The target is nucleoside 2-deoxyribosyltransferase from a Gemmatimonadota bacterium.

Target sequence: MNNEINDPILPEPKTEAAKQARKNFERQLKEQERQEQQIAFSILIWGMSPEKNDPIVKKRKDIGTQLLEDGHNAMFSEDLTNLSNDRDRSEKSNEFAQANAADLVIILIEDSPSALAEACDFCNHPDLAPKIYVMAPNSYKTGYAGQGALQELDEGYGGVYWYQEGEVEACHLLTQASKRVKARRSMAYRHKTRESN

Starting binder sequence: MSKVSNGSKERARLFVYNYIKFQVRIFLELKFLGYTDEIKKIFLKNALFYINKYLEEYFDVDEEIIEELVEEAEEYIKKILKKL

Backbone model:
């Protein structure tokens, strides 16, 4: 029998003491996972306006829904921007206030130079860059943004996912966003426990 | 009216607390606008509207629980706004 069929990753325990030790390790891992899942982020999800009929709008909503189900406070920028009054006409001030207040910022960029330029503006702020995750069309990777602000974000913080056209309607962007947030939750847990020591 | 588990209510309360915390942090980033009574009223109204909307759309809790949590949120936000 070759070893790619149903072999356990770990040897099966053969004594009662070994069986109990495995149960104790599994209990400890479960408790650690439970403690990590208590960490909740305020997550800003920036993207194409919801009135637009575009697959990326549905993807934005799918990501938000999943993150809420995961226990995070995931918010769309449109649900927050109603605080600005008519006296302050700077939408950019509101967008930066939201980003500054968030723990994480996920930016879904459609195939639009103006959306790309706005994302690059956020990435150029050193206080914001560590919390930003950009999902952008792969066609932009070789342009100014891909060789400038987004390249720096990706190389410095791993903060870019370059997607293919067909991935918008598939599971790829949801999977990548979920993985990013889960990794940041695990990192936050490890940092918290290190400081407690 | 459906039976509500304590787990669902506590999860919804945690969401409300974290939502208020997030909204207050945004409001503090906008302090250059000034904290007039009009701006505070807008902040309160909008925060309660979206708390209610998200509880209705994403949480499996009864309307009575939603009303309770929104009332708790209103009292908490008003206390915060008094200090501003």
């Amino acid at each position: 029998m070759n070893n790619e069929i149903n072999d356990p990753i770990l040897p099966e325990p053969k004594t009662e003491a070994a069986k109990q030790a495995r149960k104790n390790f599994e209990r400890q891992l479960k408790e650690q996972e439970r403690q990590e899942q208590q960490i909740a982020f305020s997550i800003l999800i920036w993207g194409m306006s919801p009135e637009k009929n575009d697959p990326i709008v549905k993807k934005r909503k799918d990501i938000g829904t999943q993150l809420l189900e995961d226990g995070h406070n995931a918010m769309f920028s449109e649900d927050l921007t109603n605080l600005s009054n008519d006296r302050d006409r700077s939408e950019k001030s509101n967008e930066f206030a939201q980003a500054n207040a968030a723990d994480l910022v996920i930016i879904l960029i459609e195939d639009s130079p103006s959306a790309l330029a706005e994302a690059c503006d956020f990435c150029n702020h050193p206080d914001l860059a560590p919390k930003i995750y950009v999902m952008a069309p792969n066609s932009y990777k070789t342009g100014y943004a891909g060789q400038g602000a987004l390249q720096e974000l990706d190389e410095g913080y791993g903060g870019v996912y370059w997607y293919q056209e067909g991935e918008v309607e598939a599971c790829h962007l949801l999977t990548q966003a979920s993985k990013r947030v889960k990794a940041r939750r695990s990192m936050a847990y490890r940092h918290k426990t290190r400081e407690s020591n | 009216m459906s039976k509500v588990s304590n787990g669902s209510k506590e999860r919804a309360r945690l969401f409300v607390y974290n939502y208020i915390k997030f909204q207050v942090r945004i409001f503090l980033e906008l302090k250059f606008l000034g904290y007039t009574d009009e701006i505070k009223k807008i902040f309160l109204k909008n925060a309660l509207f979206y708390i209610n909307k998200y509880l209705e759309e994403y949480f499996d809790v009864d309307e009575e629980i939603i009303e309770e949590l929104v009332e708790e949120a209103e009292e908490y936000i008003k206390k915060i706004l008094k200090k501003l």

Nothing here rests on binding measurements: every structure and every outcome is a prediction.

The first design changes E to R at position 29, in the binder's first helix, and is predicted to be tolerated. Glutamate lies against target A97 and N100, and arginine keeps both while also reaching A101. Since opposite charges fare alike, the aliphatic stem they share may be what matters. The starting sequence remains the parent, on which further edits are made.

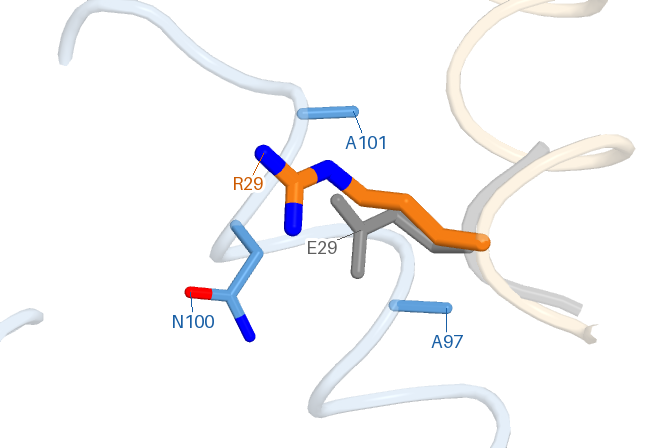
E to R at position 29 beside target A97, N100 and A101, with the old side chain gray, the new one orange and target residues blue. The close-ups each come from a single predicted structure, whose polar contacts are dashed; the discussion ignores those that don't recur across predictions.

Changing F to L at position 15, in the first helix, and Y to E at position 50, in the second, is expected to hurt. The binder's F15 rests on target L68 and N73, which leucine only grazes. Y50 lies against target D79, whereas glutamate makes little contact and brings like charges together. Binder Y54 also loses its hold on D79. Either edit could be responsible, and neither is kept.

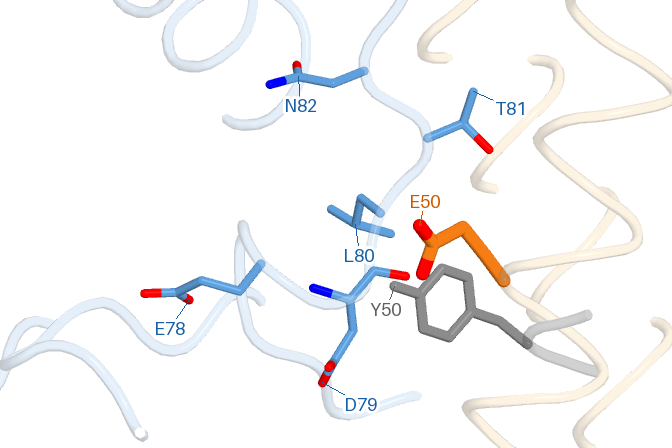
Y to E at position 50, with target E78, D79 and T81.

N to G at position 46, in the second helix, is predicted to be neutral. Asparagine only brushes target N82 and L83, and glycine is similarly marginal near T81, so there seems little contact to lose. The parent stands.

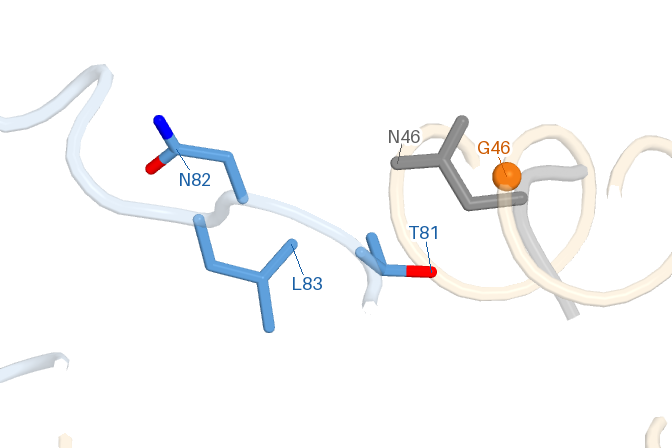
N to G at position 46, with target T81, N82 and L83.

Y to W at position 19, in the first helix, is expected neither to help nor to hurt. Both rings sit against target M75, and the larger indole finds no new partner, which suggests that extra bulk earns nothing here. The edit is dropped.

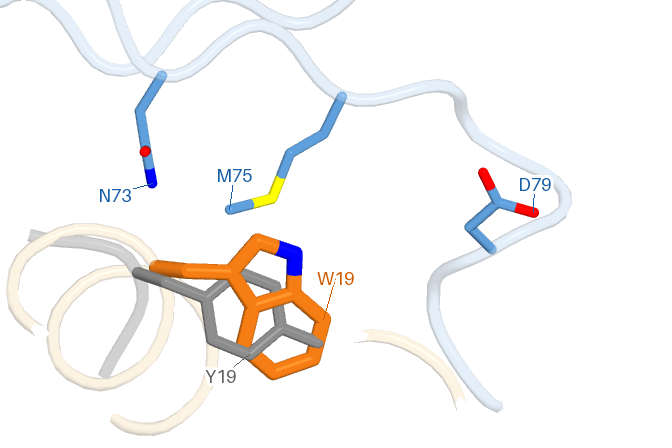
Y to W at position 19, with target N73, M75 and D79.

Two edits in the second helix, E to I at position 38 and Y to K at position 54, are together predicted to be damaging. Position 38 has no lasting contact in either form. Y54, however, covers target L68 and M75 and both touches and hydrogen-bonds to D79. Lysine forms a salt bridge with D79 but gives up the hydrophobic pair, probably a poor exchange, although the edit is not tested alone. The parent is retained.

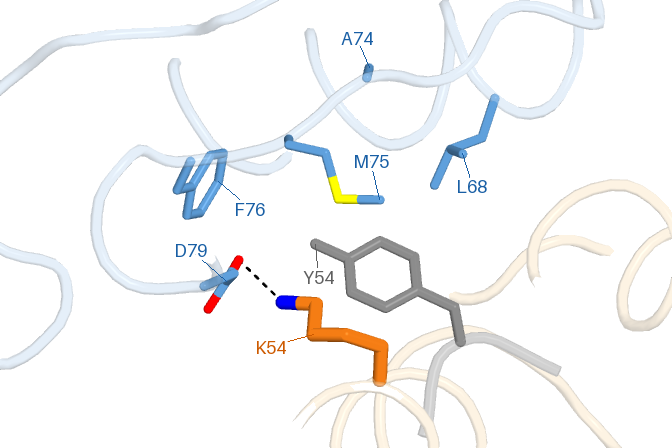
Y to K at position 54, with target L68, M75 and D79.

The next design combines R to Q at position 25, in the first helix, with N to Y at position 46, and is predicted to be tolerated. Arginine hydrogen-bonds to target S42 and the A101 backbone and pairs with D103, while glutamine merely leans on A101. Tyrosine, meanwhile, settles against target L80 and T81 and hydrogen-bonds to the L80 backbone. A loss may be offsetting a gain, or both may be minor. Neither edit is carried forward.

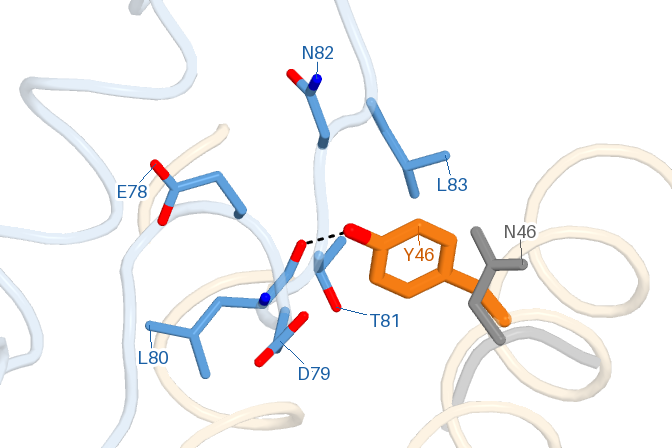
N to Y at position 46, with target L80, T81 and N82.

R to K at position 11, Y to K at position 17 and F to L at position 27, all in the first helix, come with K to V at position 31 in the following loop, and the set is expected to help. R11 gives up a hydrogen bond to the backbone of target L68, and none of the new side chains holds a steady contact. Elsewhere, binder F15 and N18 engage target N73 more fully and Q23 reaches T81. The benefit may be indirect and cannot be assigned to one edit. This design becomes the parent.

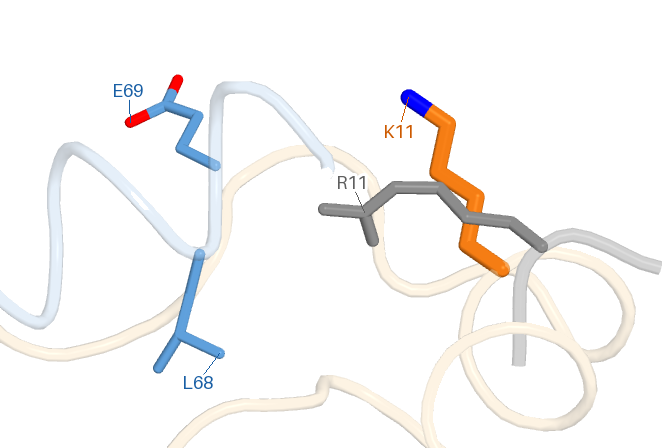
R to K at position 11, with target L68 and E69.

Y to A at position 19 is predicted to be advantageous. Alanine scarcely reaches target M75, on which the tyrosine rested, but binder F22 now contacts target L44, and Y54 hydrogen-bonds to the F76 backbone, while F15 and Q23 shed some contacts. Given that tryptophan made no difference earlier, a ring here appears dispensable, and removing it may let its neighbours seat better. The alanine joins the parent.

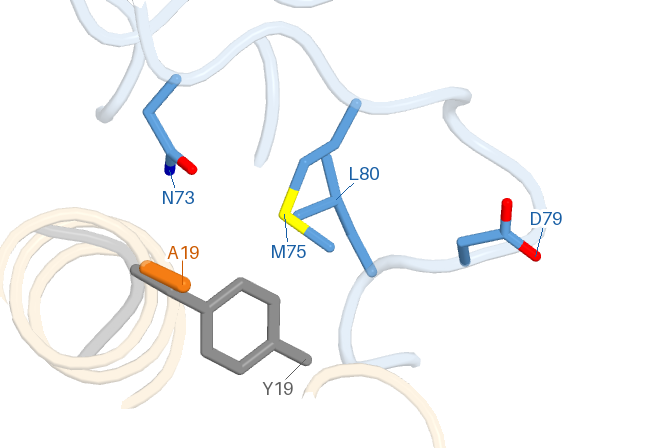
Y to A at position 19, with target N73, M75, D79 and L80.

With K to G at position 21, in the first helix, no real change is expected. Neither residue has a steady partner on the target. Nearby, binder R25 trades its salt bridge with target D103 for a hydrogen bond to S42. The parent keeps its lysine.

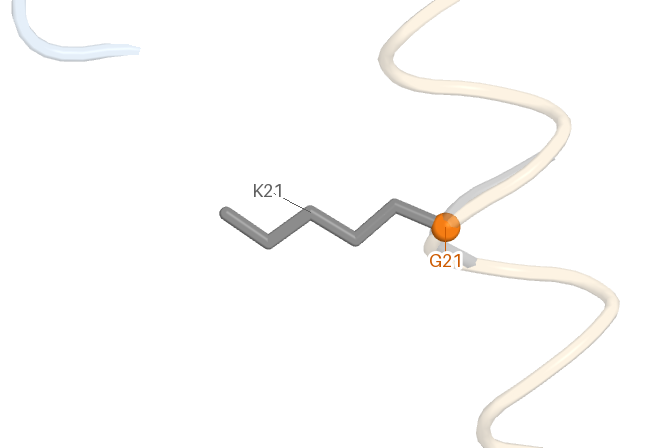
K to G at position 21, with no target residue near enough to be drawn.

F to H at position 22 and L to Q at position 30, both in the first helix, are predicted to be severely damaging. F22 nestles among target S42, I43, L44, L80, A101 and A102, a largely nonpolar pocket. Histidine retains only S42 and L80, and adds a hydrogen bond to N73. Glutamine loosens the contact that leucine makes with target L83 and A97. Both edits put polar groups on hydrophobic surface, which plausibly explains the loss, though their shares are unknown. Both are discarded.

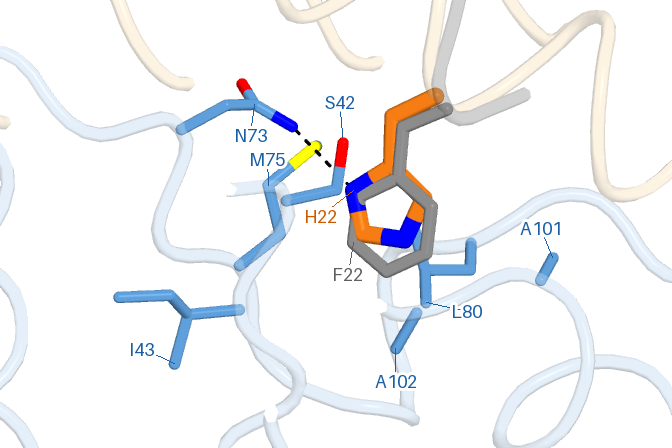
F to H at position 22, with target S42, I43, N73, L80, A101 and A102.

F to Q at position 15 is joined by three edits in the second helix, I to L at position 39, N to D at position 46 and Y to L at position 54, and the result is expected to hurt badly. Glutamine hydrogen-bonds to the backbone of target H72 but leaves L68 and N73. L39 keeps target L83 while losing T81, and D46 meets N82. L54 retains target L68 alone, losing M75 and the hydrogen bonds to F76 and D79. The missing aromatic rings are the likeliest cause, and the parent is unchanged.

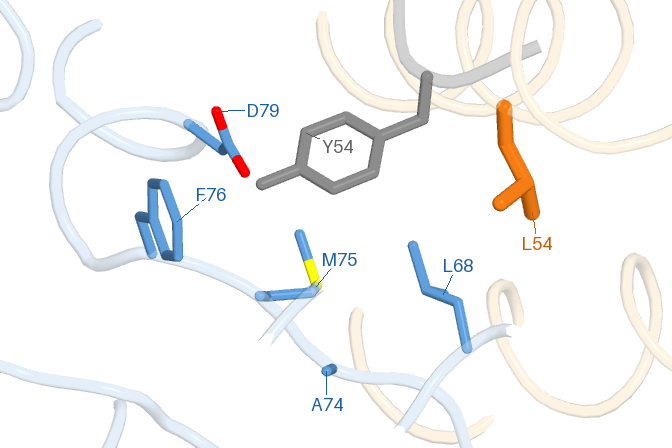
Y to L at position 54, with target L68, M75, F76 and D79.

L to A at position 30, paired with E to H at position 38, is predicted to be damaging. Alanine still touches target L83 but falls short of A97, and histidine loses the salt bridge that E38 makes with target R87 in this parent. Together with the glutamine design, this suggests that position 30 needs both length and hydrophobicity, though the lost charge pair may contribute. The edits are set aside.

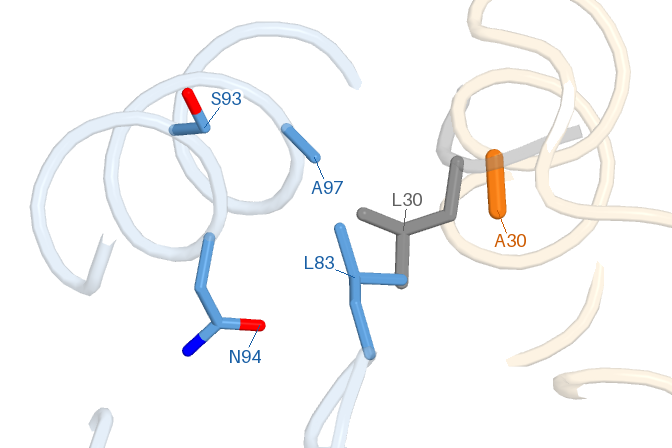
L to A at position 30, with target L83, N94 and A97.

F to Y at position 15 and F to Y at position 43, in the second helix, are expected to hurt greatly. Y15 keeps target L68 but loses N73, and Y43 leaves T81 and only skims L80. Binder F22 also slips away from target I43 and L44. Each edit adds just a hydroxyl, so at least one site may lack room or a partner for it. The parent keeps both phenylalanines.

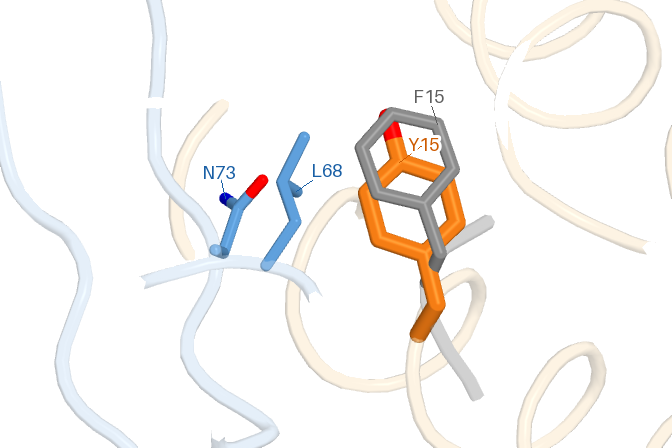
F to Y at position 15, with target L68 and N73.

K to E at position 3, V to E at position 4 and S to E at position 5, in the N-terminal segment, accompany Y to P at position 35, in the loop between the first two helices. The combination is predicted to be severely damaging. No reliable binding arrangement emerges, so the new contacts are unknown. In the parent, K3 lies close to target E69, and Y35 rests on L83, R89 and S93, hydrogen-bonding to the latter two. The glutamates might repel E69, and proline removes the phenol and constrains the loop. None is adopted.

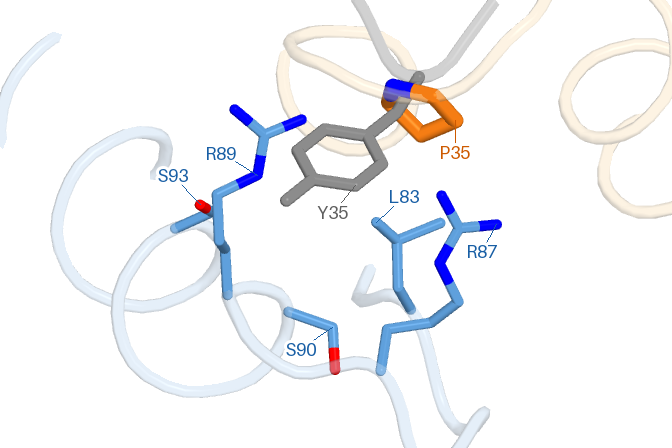
Y to P at position 35, with the variant laid onto the parent's pose beside target L83, R89 and S93.

G to N at position 34, in that same loop, and A to V at position 47, in the second helix, are predicted to be advantageous. Asparagine meets target D88 where glycine had no steady contact, while valine, like alanine, only grazes T81. Binder I26 gains target T81 and A97, and the E29 backbone hydrogen-bonds to S90, although Y35 loses its packing against L83 and R89. The pair may reseat this end of the binder, but neither edit can be credited alone. This is the new parent.

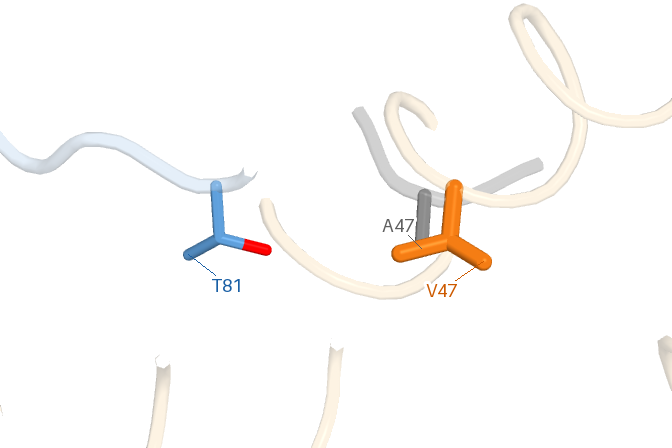
A to V at position 47, with target T81.

K to E at position 3, Q to N at position 23 in the first helix, and the loop edits V to A at position 31 and F to G at position 32 are collectively predicted to be tolerated. The shorter N23 preserves hydrogen bonds to target T81 but loses L80 and the D79 backbone. G32 gives up target S90, and positions 3 and 31 make little or no contact either way. A new salt bridge from binder E57 to target K61 may help compensate. The parent stands.

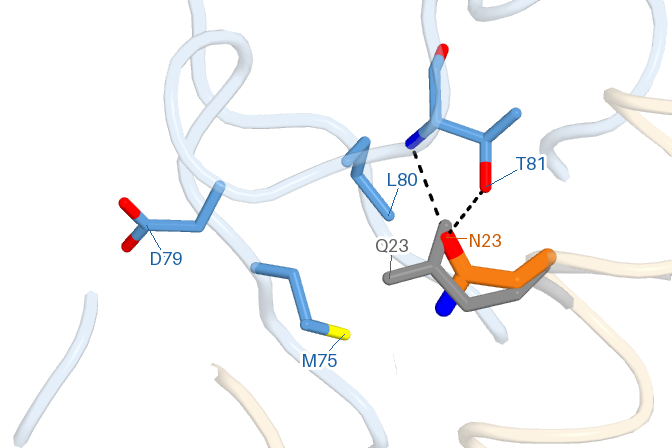
Q to N at position 23, with target D79, L80 and T81.

The best design is therefore that parent, which is predicted to bind far better than the start, with a confidently modelled interface. It carries K11, K17, A19, L27, V31, N34 and V47.

Its sequence is: MSKVSNGSKEKARLFVKNAIKFQVRILLELVFLNYTDEIKKIFLKNVLFYINKYLEEYFDVDEEIIEELVEEAEEYIKKILKKL

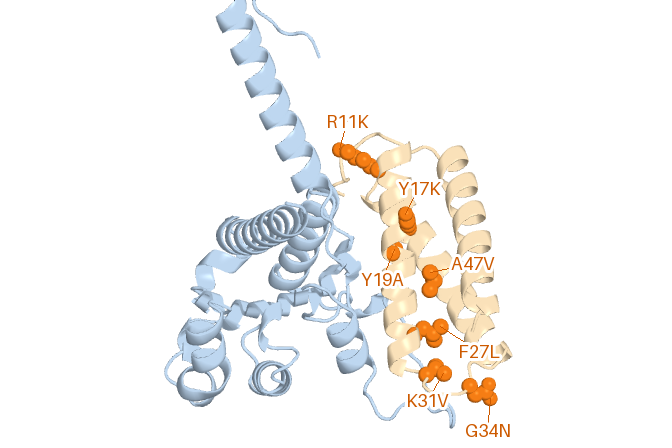
The whole final complex, with the target pale blue, the binder pale orange and side chains that differ from the start as orange spheres.

The predictions favor a binder that preserves a hydrophobic core of contacts: phenylalanine at 22 in the pocket around target L44, L80 and A101, phenylalanine at 15 on L68 and N73, isoleucine at 26 and leucine at 30 near A97, and phenylalanine at 43 against T81. Tyrosine suits position 54, where it can both cover target L68 and M75 and hydrogen-bond to D79, an acid also met by binder Y50 and K53. Polar contacts from binder Q23 and R25 surround this core but appear more negotiable.

The models also favor a small residue at binder position 19, the only gain traced to a single edit, and N34 together with V47. Positions 21, 29 and 46 show some latitude. The changes to avoid, each judged only alongside other edits, are smaller or more polar replacements at 15, 22, 30 and 54, a hydroxyl at 43, an acid at 50 facing target D79, and a run of N-terminal glutamates combined with proline at 35.